Client: My target is SsrA-binding protein from a Myxococcales bacterium: MSKKAKKSGASNPTVENRRARHNYAIQSDLEAGVALVGSEVKSIRAGQVSLAESYCFFVGDELFLIGARIEPWKPGGGHHNHVPDRRRKLLLHRRELDRLQKATQRDGLFIVPLKLYFKGGRVKILIGIGRSKNQRDKRADVKDRDAKRMIARVLKRGG

My starting design is a 64-residue minibinder: EDLQYEFMQEMYKQLKKYDVKDDKELVEQNKIFEIFFKMGKSAKEFREALEEFYEEVIEEEKKQ

Predicted starting complex, target first:
Amino acid sequence: MSKKAKKSGASNPTVENRRARHNYAIQSDLEAGVALVGSEVKSIRAGQVSLAESYCFFVGDELFLIGARIEPWKPGGGHHNHVPDRRRKLLLHRRELDRLQKATQRDGLFIVPLKLYFKGGRVKILIGIGRSKNQRDKRADVKDRDAKRMIARVLKRGG
Amino acid sequence: EDLQYEFMQEMYKQLKKYDVKDDKELVEQNKIFEIFFKMGKSAKEFREALEEFYEEVIEEEKKQ
Repeated sequence: MSKKAKKSGASNPTVENRRARHNYAIQSDLEAGVALVGSEVKSIRAGQVSLAESYCFFVGDELFLIGARIEPWKPGGGHHNHVPDRRRKLLLHRRELDRLQKATQRDGLFIVPLKLYFKGGRVKILIGIGRSKNQRDKRADVKDRDAKRMIARVLKRGG
Repeated sequence: EDLQYEFMQEMYKQLKKYDVKDDKELVEQNKIFEIFFKMGKSAKEFREALEEFYEEVIEEEKKQ
């Protein structure tokens, strides 16, 4: 009997974005819904989701979760489920979207996911609005050559 | 604090200019942001990097 495993992730987990809380001074937050497909919900229920490299960005008048990785649901073979890091539409009231759009496009604030959880059987995401607090990570010092190499690698994929 | 504002403005300018449709472009632009912001690069340097990135995207589309 493996009762010693972390039970907090067993039934309806909360997935924290510790990187976002470390890197950003969050000024306010807001709960949103997320437009998901069934295989994604199953993977989230299994804790197979990462928010670490994700952010929220407007395309037109809609806000999207970009770069969140939801692993393919493994009982289905792990292939042809969903695209793991596809964009996902965030579901908010129009008034909330208008306020967020002003905050990011007019005031330059960053919108990042803070945690993902279940509420009333539905997946919800807490998004934070804030400013980056750290430009002084000397160990993360990335030289111009490394930045250009990153850009070149992206372009080799042909889009 | 102006640096984040300028970086964010540049990201939205490029989105409008190129009518970005591909999720991979949005993911990659954030990677460029994170690298340049952590390095303390100027807004001008970030703009140039994003322009170079999107110019290469356009050139690859022409090959198709």

How does it sit?

Consultant: Its first two helices cover target Tyr55, Phe57, Ile66 and Phe110, while its second and third meet a target helix carrying Ala147, Ile151 and Leu155. All structures and outcomes here are computed predictions about the interface, not measurements. Residues are the binder's unless marked as the target's.

Client: My colleague thinks the Met39 to Lys mutant binds more poorly than the start. Is that true?

Consultant: Yes, predicted binding is far weaker. Met39 rests against target Val142 and Ala147, but the mutant has no reliable placement, so the cause is unclear.

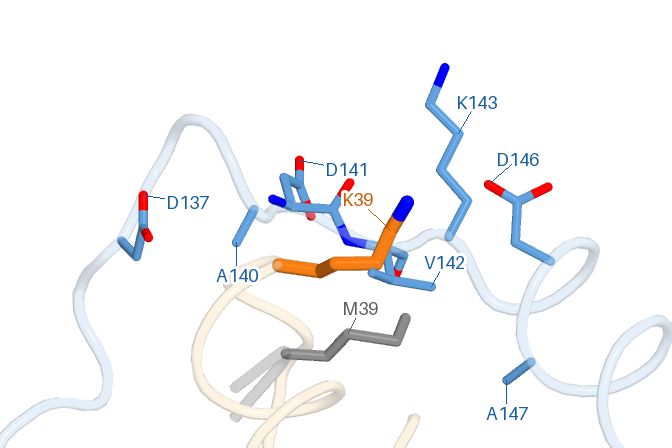
Met39 to Lys overlaid on the earlier pose, with the old side chain gray, the new one orange, and target residues including Val142 and Ala147 blue. The close-ups each come from a single predicted structure, whose polar contacts are dashed; the description keeps to bonds found in a majority of the models.

Client: If Phe33 to Tyr were the only difference, would binding stay the same?

Consultant: No, it is predicted to fall sharply. Phe33 lies against target Phe110, and the mutant finds no convincing fit. This greasy spot may not accommodate a hydroxyl.

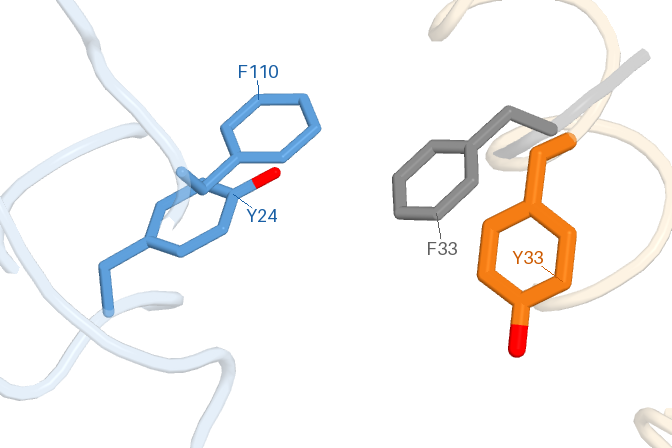
Phe33 to Tyr overlaid on the earlier pose, near target Tyr24 and Phe110.

Client: Does Met11 to Asp with Tyr12 to Glu sacrifice binding strength?

Consultant: Yes, the predicted loss is large. Both original residues touch target Phe57, and Tyr12 hydrogen-bonds to the backbone of target Phe58. The mutant's placement is uncertain, plausibly because two acids make poor partners for an aromatic surface.

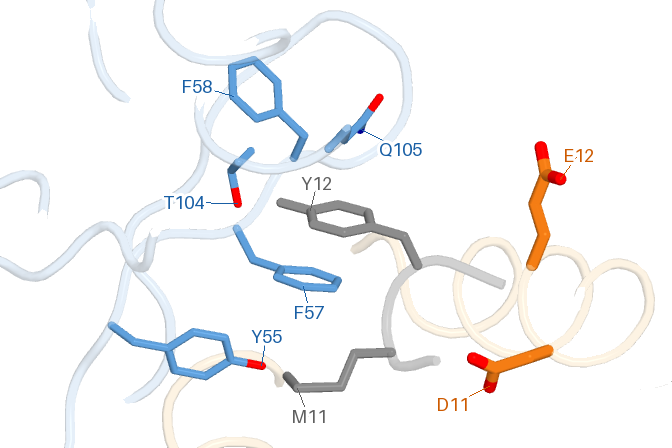
Met11 to Asp and Tyr12 to Glu overlaid on the earlier pose, near target Phe57, Phe58 and Gln105.

Client: Should I prioritize Glu34 to Asp with Glu56 to Leu?

Consultant: No, expected binding drops steeply. Glu34 forms a salt bridge with target Arg19, and Glu56 touches target Leu155. Without a dependable mutant structure, I can't apportion blame.

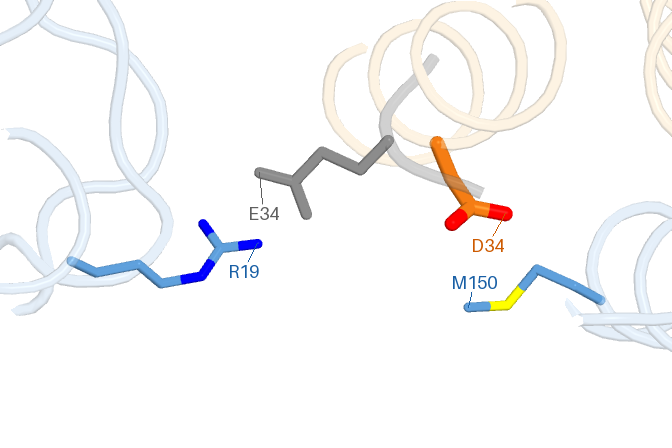
Glu34 to Asp overlaid on the earlier pose, with target Arg19 and Met150.

Client: Is Met8 to Ile weaker, as my colleague suspects?

Consultant: Yes, much weaker in the prediction. Met8 nestles against target Gly108 and Phe110, whereas the mutant has no clear docking position. Isoleucine branches near the backbone and may fit less easily than flexible methionine.

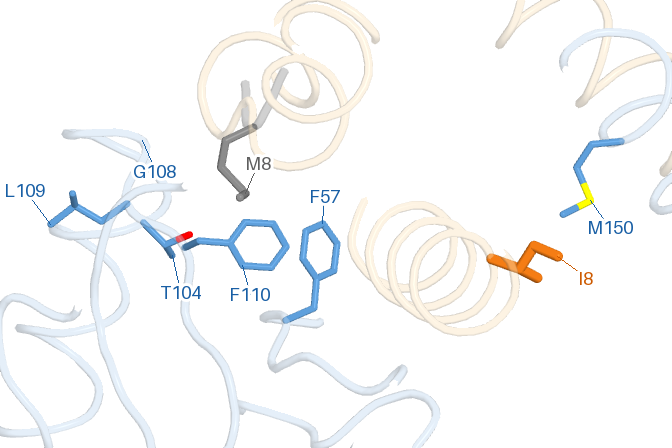
Met8 to Ile overlaid on the earlier pose, near target Gly108 and Phe110.

Client: With only Gln9 to Glu and Glu56 to Arg, would binding hold steady?

Consultant: No, computed binding decreases greatly. Gln9 hydrogen-bonds to the backbone of target Gln105, and glutamate lacks its amide donor. That may matter, but the residue beside target Leu155 changes too, and no trustworthy complex emerges.

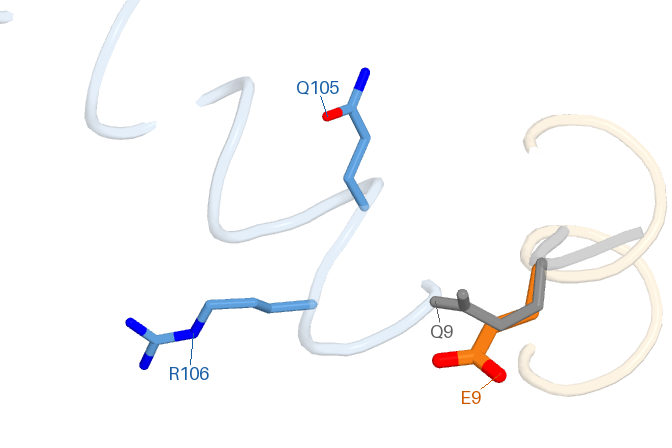
Gln9 to Glu overlaid on the earlier pose, near target Gln105 and Arg106.

Client: Does Leu26 to Ile with Asn30 to Phe cost strength?

Consultant: No, predicted strength improves, making this the best design so far. Ile26 still touches target Phe57 and Ile66, though a backbone hydrogen bond to target Tyr55 goes. Where Asn30 meets only target Tyr55, Phe30 also reaches target Phe57 and Phe110. Filling out that aromatic cluster probably helps, although neither swap is seen alone.

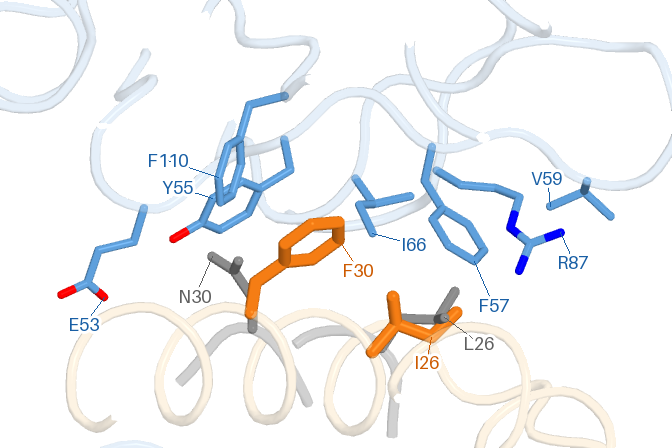
Leu26 to Ile and Asn30 to Phe, with target Tyr55, Phe57, Ile66 and Phe110.

Client: On that design, should I prioritize Asp23 to Glu with Gly40 to Asp?

Consultant: No, modelled binding falls a long way. Glu23 stays against target Ile66 and Arg87 but loses the salt bridge to that arginine, perhaps because the longer chain misplaces its charge. Asp40 gains a bridge to target Arg136, yet replacing a loop glycine may strain the backbone.

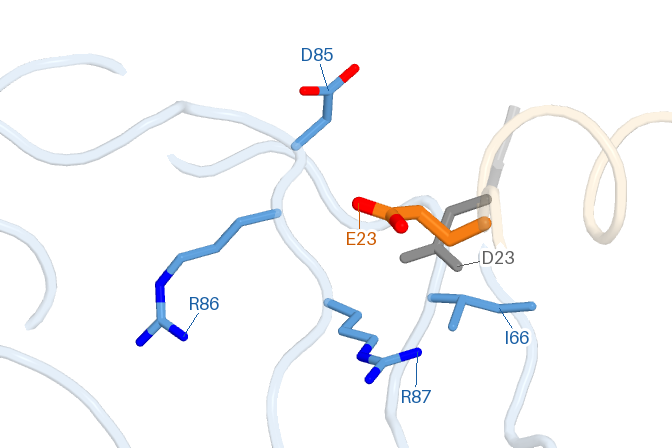
Asp23 to Glu, with target Ile66 and Arg87.

Client: My colleague expects Val27 to Leu to bind more poorly than the best design so far. Do you agree?

Consultant: No, it is predicted to bind more strongly, so it carries forward. Valine touches target Ile66, and leucine extends to target Gly67 as well. The extra reach seems to improve packing, though contacts elsewhere also shift.

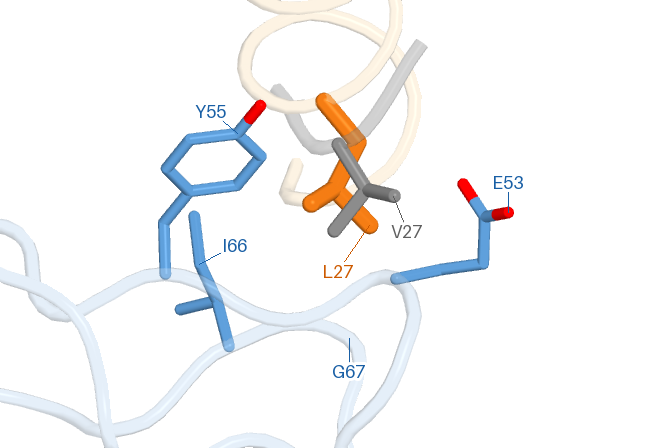
Val27 to Leu, with target Ile66 and Gly67.

Client: If I add just Tyr12 to Asn and Lys38 to Ala, is binding unchanged?

Consultant: No, predicted binding decreases. Tyr12 lies against target Phe57, Thr104 and Gln105, and the backbone of Lys38 hydrogen-bonds to target Arg136. Neither smaller replacement keeps a consistent contact, which likely explains the decline.

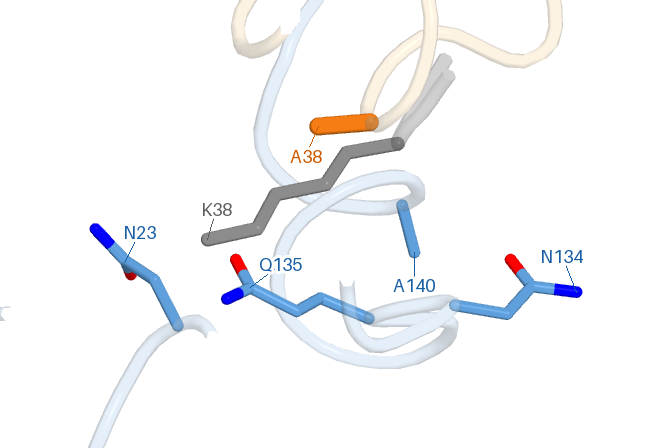
Lys38 to Ala, with target Asn134 and Gln135.

Client: Does Lys38 to Ser with Met39 to Lys sacrifice strength?

Consultant: No, computed strength improves, and this becomes the best design so far. Ser38 trades the bond to target Arg136 for contact with target Asn134. Position 39 moves from target Asp144 and Ala147 to target Val142 and Met150, presumably using lysine's hydrocarbon stem. Since Lys39 alone fares badly in the starting design, context appears to matter: perhaps removing the neighboring positive charge, or the earlier swaps, lets it fit.

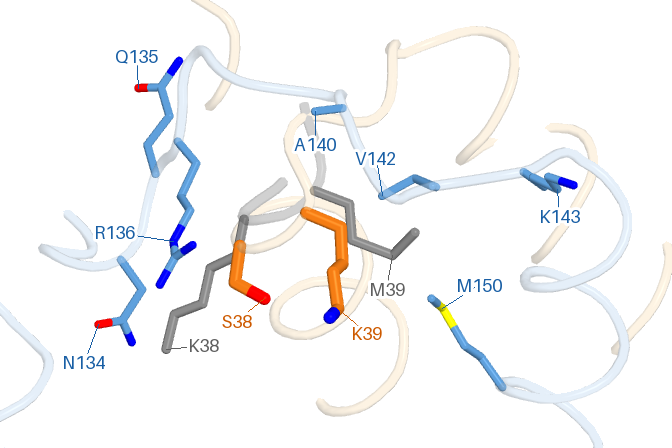
Lys38 to Ser and Met39 to Lys, with target Asn134, Val142 and Met150.

Client: Should I prioritize adding Phe36 to Tyr and Glu56 to Leu?

Consultant: No, expected binding is far lower. Phe36 touches target Ala147 and Met150, while Tyr36 keeps only the alanine. Leu56 stays against target Leu155. The hydroxyl may disturb nonpolar packing, but either swap could be responsible.

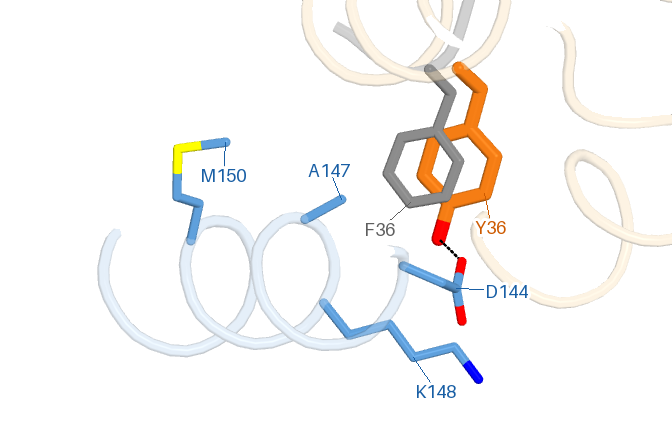
Phe36 to Tyr, with target Ala147 and Met150.

Client: Is my colleague correct that Leu15 to Val with Glu56 to Leu weakens binding?

Consultant: Yes, severely, according to the prediction. Yet position 15 still touches target Phe57, and position 56 still touches target Leu155. Ile32 loses target Val154 while other contacts appear, so the contacts don't explain such a large drop.

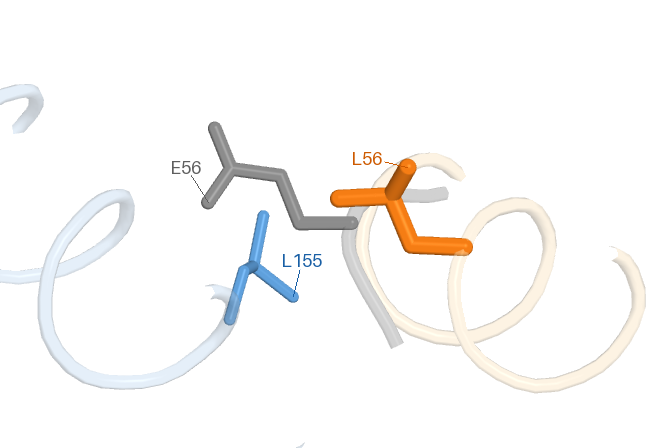
Glu56 to Leu, with target Leu155.

Client: Would binding remain the same with only Glu52 to Ile and Glu56 to Leu?

Consultant: No, predicted binding plunges. These glutamates sit against target Lys148 and Leu155 respectively, and the mutant cannot be placed reliably. Removing two acids may cost attraction to this positively charged target helix.

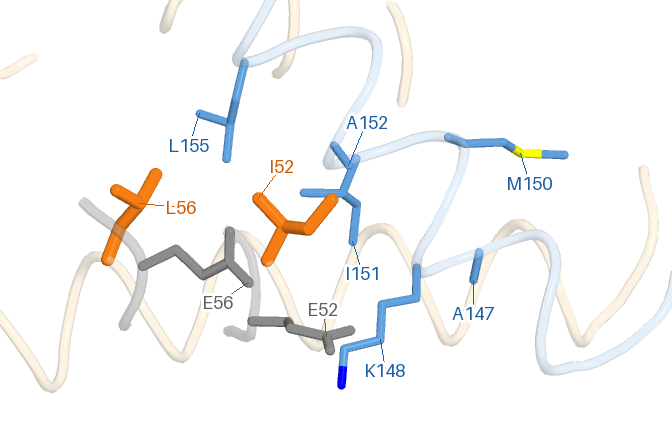
Glu52 to Ile and Glu56 to Leu overlaid on the earlier pose, near target Lys148, Ile151 and Leu155.

Client: Does Tyr5 to Glu with Glu34 to Asp give up strength?

Consultant: Yes, modelled strength declines. Tyr5 rests on target Asp107, so Glu5 brings two negative charges together. Glu34, which in this design hydrogen-bonds to target Tyr24 and Ser132, gives way to a shorter acid that bonds to target Asn134 instead. Both changes could hurt.

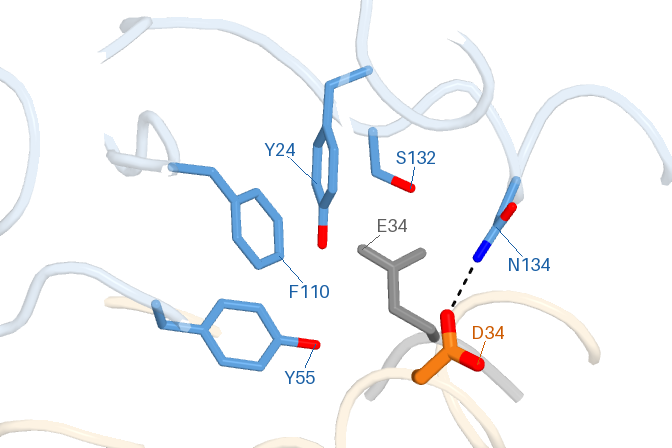
Glu34 to Asp, with target Tyr24, Ser132 and Asn134.

Client: Should Met8 to Leu with Tyr12 to Phe be a priority?

Consultant: No, predicted binding falls heavily. Leu8 keeps target Gly108 and Phe110 and adds target Leu109. Phe12 keeps target Phe57 and Gln105 but loses both packing and a hydrogen bond with target Thr104. The missing hydroxyl may matter, as may leucine's shape.

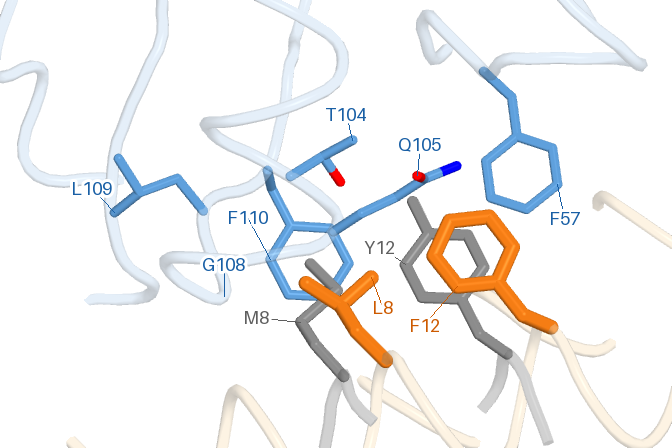
Met8 to Leu and Tyr12 to Phe, with target Phe57, Thr104 and Phe110.

Client: Which design is best overall?

Consultant: The one combining Leu26 to Ile, Val27 to Leu, Asn30 to Phe, Lys38 to Ser and Met39 to Lys, all in the second helix. It is predicted to bind far better than the start, with a confidently modelled interface.

Its sequence is: EDLQYEFMQEMYKQLKKYDVKDDKEILEQFKIFEIFFSKGKSAKEFREALEEFYEEVIEEEKKQ

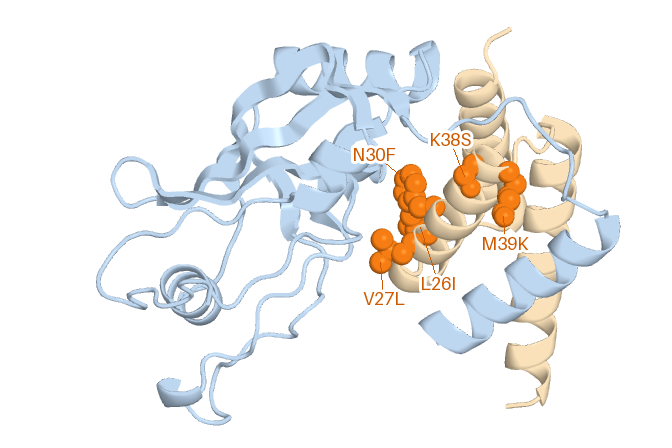
The whole final complex, with the target pale blue, the binder pale orange, and side chains that differ from the start as orange spheres.

Client: So what does this target want from a binder?

Consultant: The predictions favor nonpolar coverage of target Tyr55, Phe57, Ile66 and Phe110. That means phenylalanines at binder positions 30 and 33, aliphatic side chains at 26 and 27, with leucine preferred to valine at 27, and flexible Met8. Around that center, they favor keeping the polar links of Gln9, Tyr12, Asp23 and Glu34. Toward the target's long helix, they favor Phe36, small Ser38 paired with long Lys39, and glutamates at 52 and 56.

They argue against isoleucine at 8, tyrosine at 33, and acids facing target Phe57 or Asp107. Every mutant replacing Tyr12 or Glu56 also fares worse, though always alongside another swap. The evidence is most direct at 8, 27 and 33, while preferences drawn from paired swaps remain tentative.